# Reshaping a nanobody against a Swt1-like HEPN domain

A lone phenylalanine sits among the alanines of a helix, the only aromatic residue in a site otherwise made of aliphatic and polar side chains. It belongs to our target, a bacterial Swt1-like HEPN domain-containing protein, of which this sequence may be just one domain.

Target: MATVYVAIAAFENTVREFVSKRLLEIVGADWWKSAVPEKIRTRAETRMAQEAKVRWHTPRGDEPLNYTEFGDLASIMANNWQHFENHLESQDWTRQIMSTLERSRNVIMHSGELGLQDVERIGTAIRDWIRQVGA

Starting nanobody: EVQLVESGGGLVQPGGSLRLSCTASGMISDILAMGWYRQAPGNQRELAATIALRGFTIYADSVKGRFTISRDKNTVYLQMNSLKPEDTAVYYCHLLLLGPRGGLVQYWGQGTQVTVSS

Predicted complex (target, then binder):
Amino acid sequence: MATVYVAIAAFENTVREFVSKRLLEIVGADWWKSAVPEKIRTRAETRMAQEAKVRWHTPRGDEPLNYTEFGDLASIMANNWQHFENHLESQDWTRQIMSTLERSRNVIMHSGELGLQDVERIGTAIRDWIRQVGA
Amino acid sequence: EVQLVESGGGLVQPGGSLRLSCTASGMISDILAMGWYRQAPGNQRELAATIALRGFTIYADSVKGRFTISRDKNTVYLQMNSLKPEDTAVYYCHLLLLGPRGGLVQYWGQGTQVTVSS
Repeated sequence: MATVYVAIAAFENTVREFVSKRLLEIVGADWWKSAVPEKIRTRAETRMAQEAKVRWHTPRGDEPLNYTEFGDLASIMANNWQHFENHLESQDWTRQIMSTLERSRNVIMHSGELGLQDVERIGTAIRDWIRQVGA
Repeated sequence: EVQLVESGGGLVQPGGSLRLSCTASGMISDILAMGWYRQAPGNQRELAATIALRGFTIYADSVKGRFTISRDKNTVYLQMNSLKPEDTAVYYCHLLLLGPRGGLVQYWGQGTQVTVSS
């Protein structure tokens, strides 16, 4: 239940940190504008601006990357594949992992319950990522 | 086998502070998250705060800005400031591990009572 949500949230943060760290190291401080596809950048910035208008609600943070989703992260990595290919098995593998976690997150947010095999798939995906990427 | 030992609960006046601690011992592998869930009488257990891989923290909206979670190796701490009567609950330490077969394995502490009352 809530513990599966924690696992998915922790993993999403791990992927965001991996993406930002790699792009900062290679592309530099302007990576958000120069390396992130315009559609993704604009959507994240729009979500951030819309959340800021709801003043009674605590926003996700000051960084637009915090407003990206698993699909956005997969696309950012694919668009910059030359910077990620030595850390990731393949683009297809990367999209499969992100899609698995996104699907499970959506089920929890919509219906609130996952089956035992779905939970096992989440754990396997997280372990495979950590073993492949090293963090 | 993994064991969780909590401490630091008690009775405090509104506006006061408490610091909870929880130490995990035994066969501990890859820790995904450690944290605190709380349960008031008649309610479901809910997340209060957790700290995950790479220091990533998750807080319930009701405690943001008042509670601070931190971890040192196998020990997690919850600093609770500006306590309100609504924070009265049993606080359970929670450990989430990546299991050897790809699943998620979790452990719960026995719970420590926090009571905020005049």

All structures and binding outcomes here come from computation, not measurement. Residues are numbered sequentially along each chain, without an antibody numbering scheme. Every replacement is in the binder, and each trial is compared with the baseline, the best design up to that point.

## Trial 1: L98F and Q106N

In CDR3, Leu98 rests against target Ile126, and Gln106 hydrogen-bonds to target Thr3. If L98F and Q106N are made, binding is predicted to be better, and the pair enters the baseline.

Phe98 spreads across target Ile126, Arg127 and Ile130, while the shorter Asn106 keeps the hydrogen bond. A broad ring plausibly covers this patch better, though this trial cannot separate the two replacements.

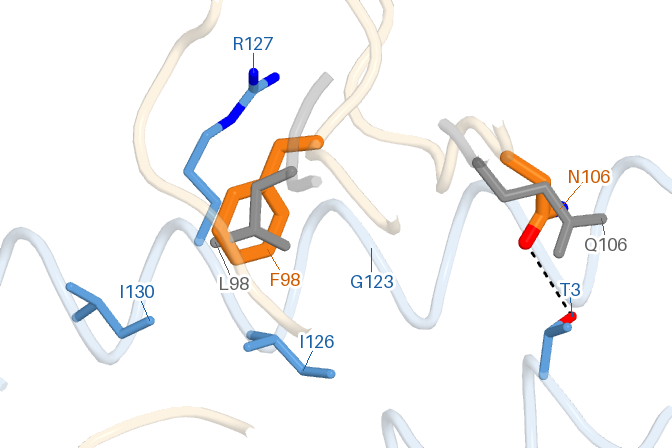
L98F and Q106N near target Thr3, Ile126, Arg127 and Ile130, with old side chains in gray, new ones in orange and target residues in blue. Only one of the repeated predictions is pictured each time, with dashes for its possible hydrogen bonds; only those that persist from model to model count as bonds in the text.

## Trial 2: L53I and G102R

Leu53 in CDR2 grazes target Thr14 and Ile130, and Gly102 in CDR3 skims target Glu120, Thr124 and Arg127. Predicted affinity after L53I and G102R is reduced.

Arg102 forms a salt bridge with target Glu120, but Ile53 slips off target Ile130 and the binder's Leu104 loses target Val119. The new charge pair may not repay that lost nonpolar contact.

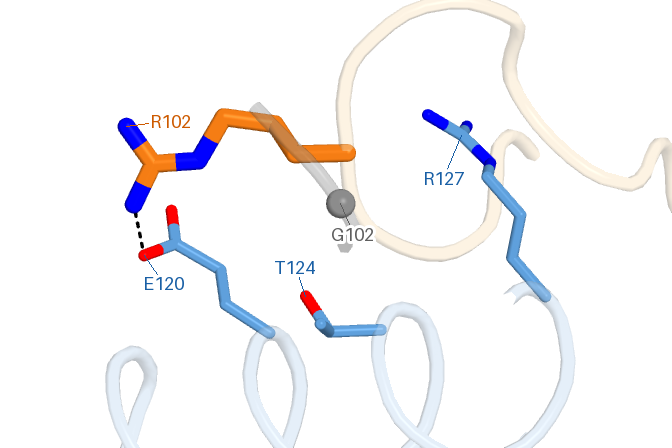
G102R beside target Glu120, Thr124 and Arg127.

## Trial 3: R54T

Arg54 in CDR2 leans on target Thr14 and forms a salt bridge with Glu17, close to the target's like-charged Lys21. Modelled engagement of the target wanes sharply with R54T.

Thr54 touches target Thr14 and Glu17 but cannot pair charges, and the binder's Phe56 loses target Ala9. In this baseline, the salt bridge appears to be an important support.

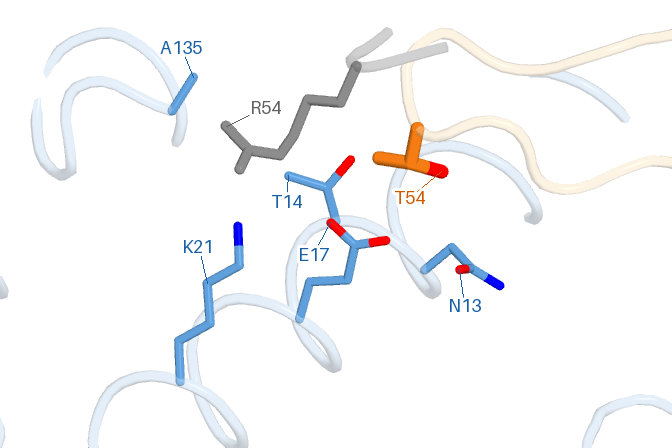
R54T with target Thr14, Glu17 and Lys21.

## Trial 4: F56L and L104M

Phe56 in CDR2 covers target Ala9, Ala10 and Asn13, while Leu104 in CDR3 meets target Ala7, Val119 and Gly123. Per the model, binding moves downward after F56L and L104M.

Met104 extends to target Val4 and Ile122, but Leu56 gives up target Ala9. Either losing the flat ring or adding a more flexible chain could be the cost.

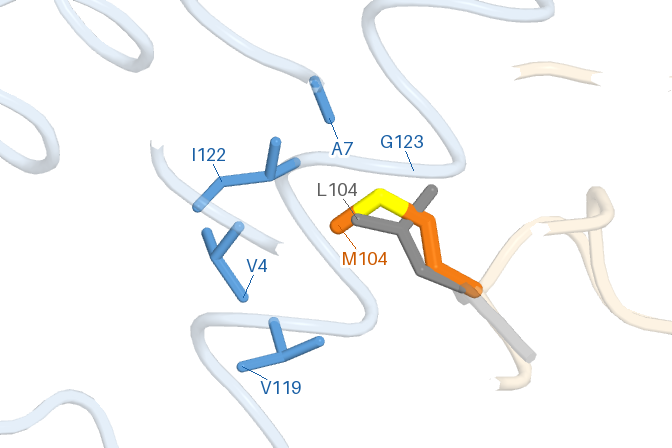
L104M among target Val4, Ala7, Val119, Ile122 and Gly123.

## Trial 5: F56Y

Here Phe56, lying over target Ala9, Ala10 and Asn13, changes alone. With F56Y included, the binder is expected to track the baseline closely, so Phe56 stays.

Tyr56 touches the same residues. The ring seems to do the work, with little gained from the hydroxyl.

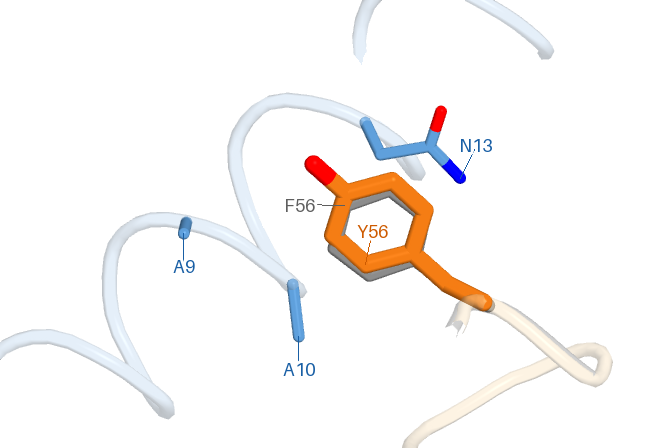
F56Y over target Ala9, Ala10 and Asn13.

## Trial 6: A33P, F56Y, G102D and G103P

Ala33 in CDR1 brushes target Val6, and Phe56 covers target Ala9, Ala10 and Asn13. Gly102 and Gly103 skim the target helix around Glu120. If all four replacements are made, binding is predicted to be far poorer.

Pro33 meets target Val6 and Ala7, Pro103 meets target Glu120 and Gly123, and Asp102 only grazes target Arg127. Meanwhile, the binder's Arg54 loses its salt bridge, and Leu32, Tyr56 and Leu104 all shed contacts. Since F56Y was neutral alone, the new prolines and lost glycines may be distorting the loops.

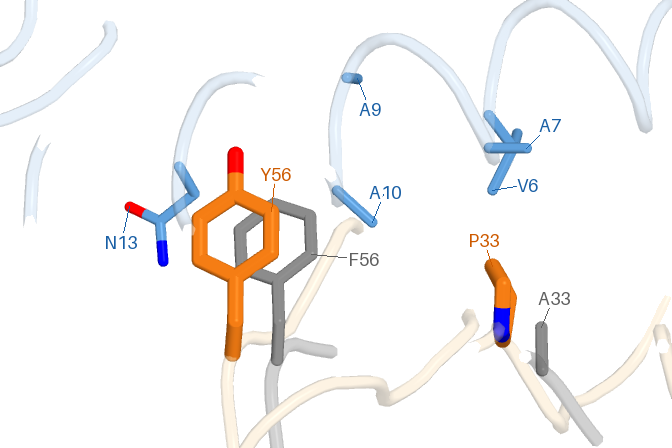
A33P and F56Y near target Val6, Ala7, Ala10 and Asn13.

## Trial 7: L32F and G99N

Leu32 in CDR1 touches target Ala7, and the backbone of Gly99 in CDR3 hydrogen-bonds to target Arg127. Computed affinity after L32F and G99N is reduced.

Phe32 reaches target Ala7, Ala10, Phe11 and Ile126, but Asn99 lacks the backbone bond and the binder's Leu104 leaves target Val119. A disturbed CDR3 may outweigh the ring's wider reach.

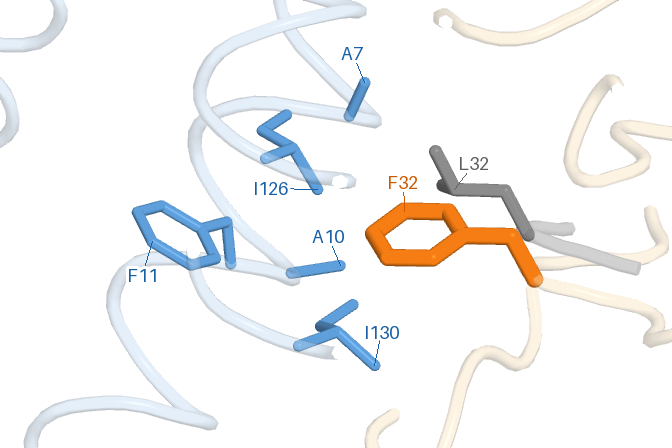
L32F with target Ala7, Ala10, Phe11 and Ile126.

## Trial 8: A52P, R54Y, G99Y and G103V

In CDR2, Ala52 grazes target Ala10 and Arg54 pairs with target Glu17. In CDR3, Gly99 bonds to target Arg127 and Gly103 lies lightly against target Val119, Glu120 and Gly123. This variant's predicted engagement wanes steeply.

No reliable binding geometry emerges, so contacts cannot explain the drop. Removing a salt bridge while constraining both loops may be too disruptive.

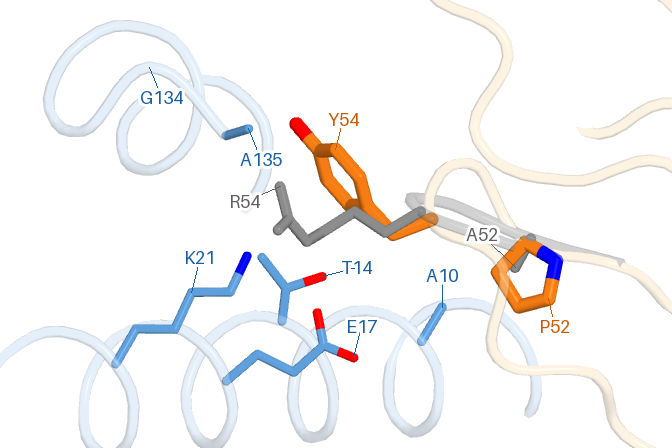
R54Y and A52P, laid onto the baseline's pose, near target Ala10, Thr14, Glu17 and Lys21.

## Trial 9: L32F, A33L, R54T and V105P

Leu32 touches target Ala7, Ala33 brushes target Val6, and Arg54 holds its salt bridge to target Glu17. Val105 in CDR3 has no lasting contact. Per the model, binding moves upward after these four replacements, and all join the baseline.

Phe32 spans target Ala7, Phe11, Ile126 and Ile130, linking two helices, while Leu33 covers target Val6 and Ala7. Thr54 hydrogen-bonds to target Thr14 and touches Ile130, and Pro105 stays clear of the target. R54T was costly alone, so its value apparently depends on its neighbors. Fuller nonpolar packing may make the salt bridge dispensable, but no single replacement can take the credit.

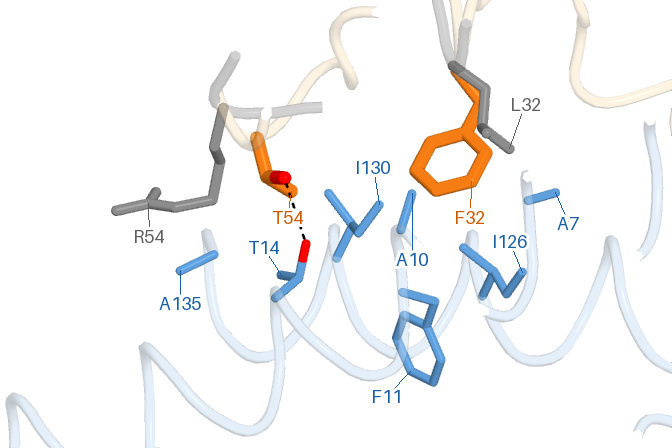
L32F and R54T with target Ala7, Phe11, Thr14, Ile126 and Ile130.

## Trial 10: L97P

Leu97 in CDR3 makes no steady contact with the target. As long as L97P is included, the binder is predicted to outbind the baseline, so it is carried forward.

Pro97 makes no steady contact either, yet the binder's Phe32 gains target Ala10, Leu53 gains target Ile130, and framework Asp61 meets target Thr58. Proline restricts the backbone and may hold CDR3 in a shape that seats the whole binder better.

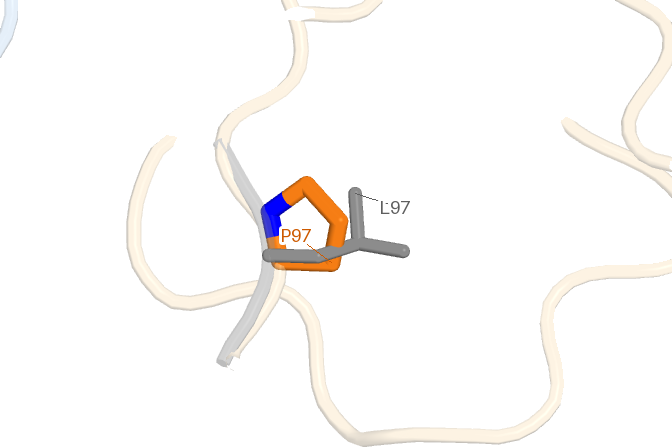
L97P, with no target residue close enough to draw.

## Trial 11: F32V

Phe32 sits against target Ala7, Ala10, Phe11, Ile126 and Ile130. If F32V is made, binding is expected to be much poorer.

Val32 just grazes target Ala7, and the binder's Thr54 and Phe56 lose contacts too. Valine seems too short to bridge the helices, which argues that the ring anchors this interface.

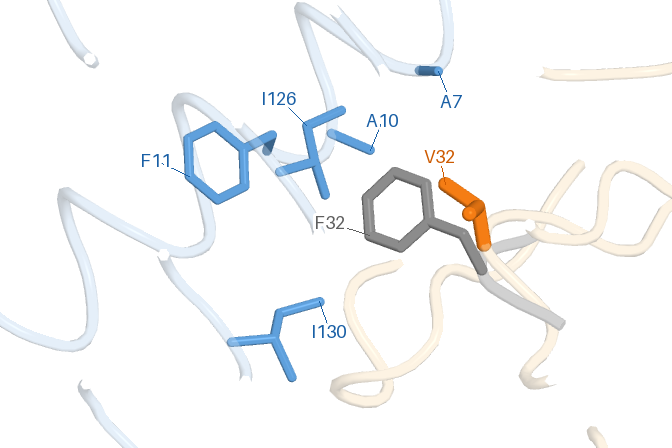
F32V facing target Ala7, Ala10, Phe11, Ile126 and Ile130.

## Trial 12: R101Y

Arg101 in CDR3 has only glancing contact with target Glu120 and Thr124. Predicted affinity after R101Y is essentially unchanged, and the baseline stands.

Tyr101 touches the same residues just as lightly. The positive charge apparently contributes little, despite the nearby glutamate.

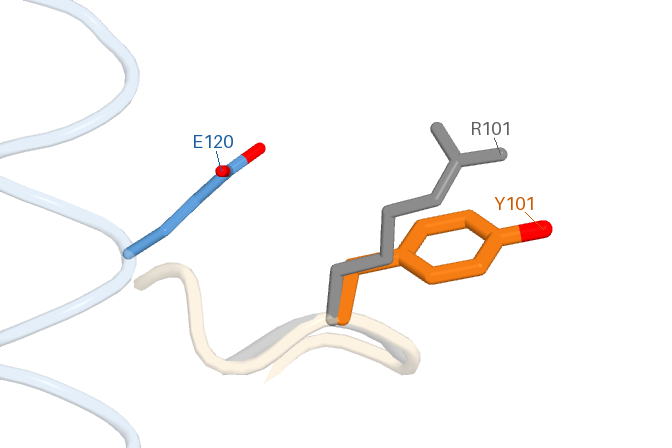
R101Y near target Glu120.

## Trial 13: F98L

Phe98 lies against target Ile126 and Arg127. With F98L, which restores the starting residue, modelled engagement wanes.

Leu98 reaches target Arg127 and Ile130 but leaves Ile126. CDR3 gains some contacts elsewhere, while the binder's Leu53 and Thr54 both lose target Ile130. This isolated reversal supports phenylalanine at 98, perhaps because the ring also helps seat CDR2.

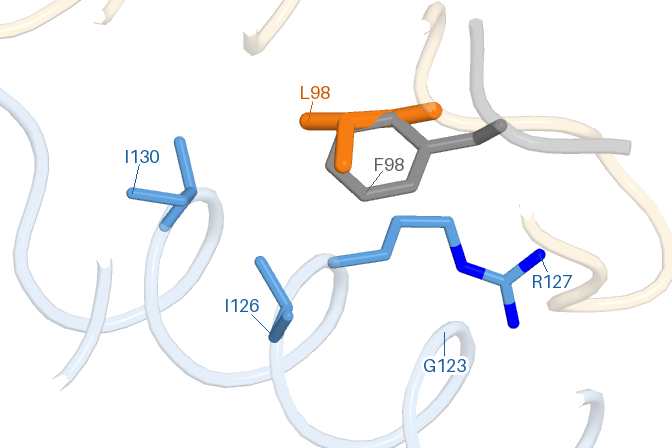
F98L beside target Ile126, Arg127 and Ile130.

## Trial 14: R101H

Arg101, at the fringe of target Glu120 and Thr124, now becomes histidine. Per the model, binding after R101H moves neither up nor down, so arginine stays.

His101 keeps the same faint contacts. Like tyrosine, it suggests a peripheral position with some freedom.

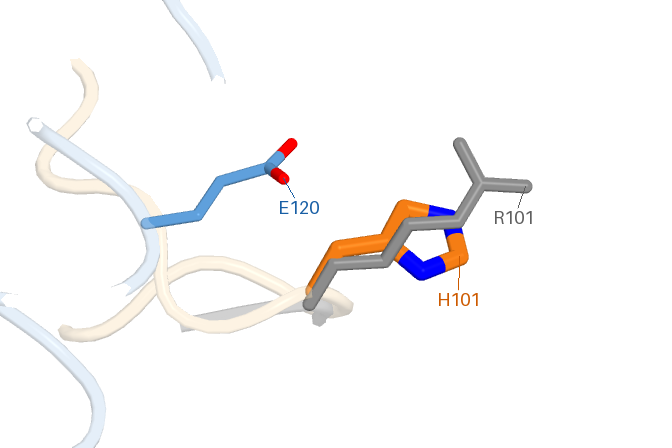
R101H near target Glu120.

## Trial 15: G99K

In this baseline, Gly99 only brushes target Arg127. With G99K included, the binder is predicted to underperform the baseline by a wide margin.

Lys99 makes a backbone hydrogen bond to target Arg127, but the binder's Thr54 loses target Thr14, hydrogen bond included, and Ile130. Every variant replacing Gly99 has fared worse, so the loop may need glycine's backbone freedom to sit without displacing its neighbors.

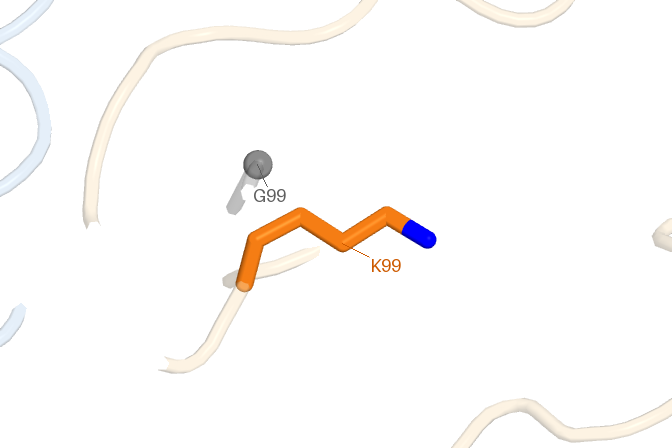
G99K, with no target residue near enough to be shown.

## Trial 16: F56Y, P97D, F98L and N106E

Phe56 covers target Ala10, Asn13 and Glu17, while Pro97 stays off the target. Phe98 meets target Ile126 and Arg127, and Asn106 hydrogen-bonds to target Thr3. If these four replacements are made, binding is predicted to be far poorer.

Tyr56 adds a hydrogen bond to target Asn13, Glu106 keeps the one to target Thr3, and Asp97 remains out of contact. However, Leu98 retains only target Ile126, and the binder's Phe32 loses target Ala7, Ala10 and Phe11. Removing both Pro97 and Phe98 may unseat that anchor.

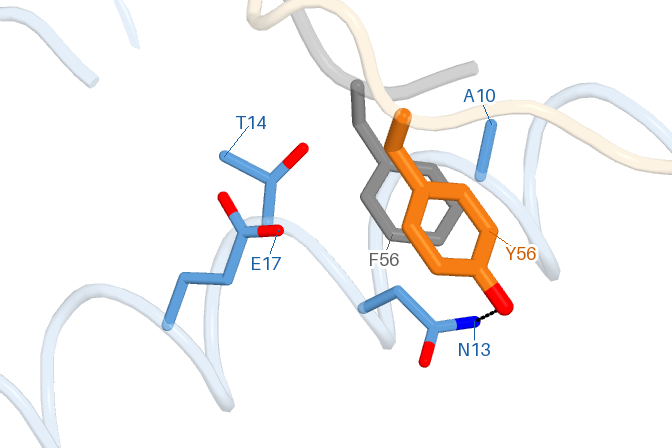
F56Y with target Ala10, Asn13, Thr14 and Glu17.

## Trial 17: F32Y, T50I, G102S and L104P

Phe32 bridges the helices beside target Phe11, and Thr50 in CDR2 grazes target Val6. Gly102 shares a backbone hydrogen bond with target Gly123, and Leu104 rests on target Val119 and Gly123. Computed affinity after these replacements is greatly reduced.

The model finds no dependable placement, leaving the cause open. A hydroxyl in the nonpolar patch and a proline in place of Leu104 are both plausible liabilities.

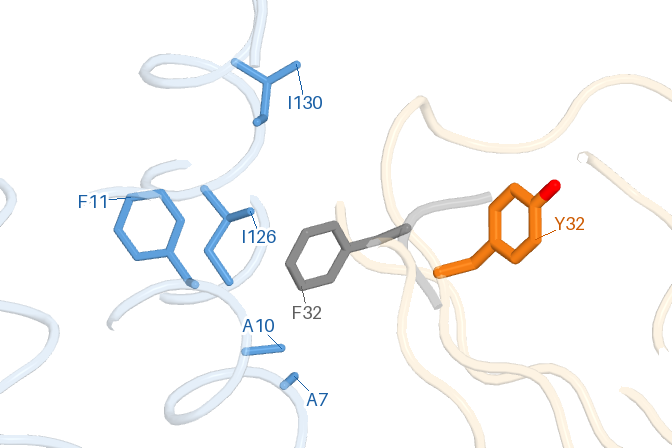
F32Y with target Ala7, Ala10, Phe11, Ile126 and Ile130.

## Trial 18: L53G and R101M

Leu53 leans on target Ile130, and Arg101 skims target Glu120 and Thr124. With L53G and R101M, predicted engagement wanes sharply.

Again, there is no trustworthy pose to inspect. Position 101 has tolerated other side chains, so losing Leu53 is the likelier cause, though it is not tested alone.

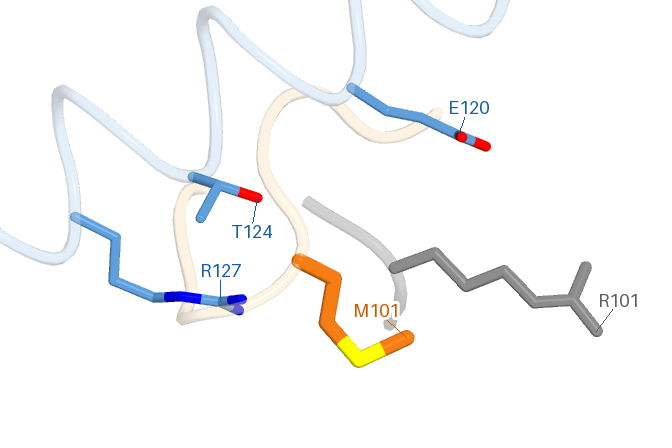
R101M, laid onto the baseline's pose, near target Glu120, Thr124 and Arg127.

## What this target wants

The best design is the one from trial 10, carrying L32F, A33L, R54T, L97P, L98F, V105P and Q106N. It is predicted to bind far better than the starting nanobody, with a confidently modelled interface.

Final nanobody: EVQLVESGGGLVQPGGSLRLSCTASGMISDIFLMGWYRQAPGNQRELAATIALTGFTIYADSVKGRFTISRDKNTVYLQMNSLKPEDTAVYYCHLLPFGPRGGLPNYWGQGTQVTVSS

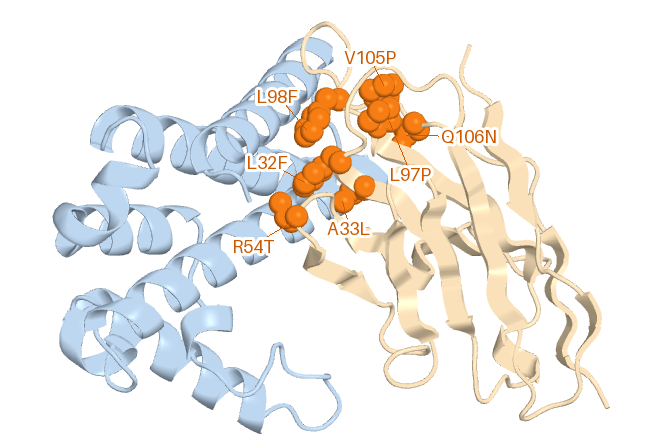
The final complex, with the target in pale blue, the binder in pale orange and side chains that differ from the start as orange spheres.

The predictions favor broad nonpolar coverage of two target helices. The clearest preferences are phenylalanine at binder position 32, spanning target Ala7, Ala10, Phe11, Ile126 and Ile130, and another at 98, against target Ile126 and Arg127. Around them sit binder leucines at 33, 53 and 104, covering target Val6, Ile130 and Val119 respectively, and an aromatic ring at 56 over target Ala10 and Asn13.

Short polar side chains suit the edges, with the binder's Asn106 bonding to target Thr3 and Thr54 to target Thr14. That threonine is favored only in the remodelled interface; before then, arginine's salt bridge to target Glu17 does better.

In CDR3, the predictions favor proline at 97 and keeping the glycines at 99, 102 and 103, although the last two are only ever changed alongside other residues. Position 101 accepts arginine, tyrosine or histidine. The predictions argue against shrinking the phenylalanines at 32 and 98, and against trading nonpolar packing for an extra salt bridge or hydrogen bond.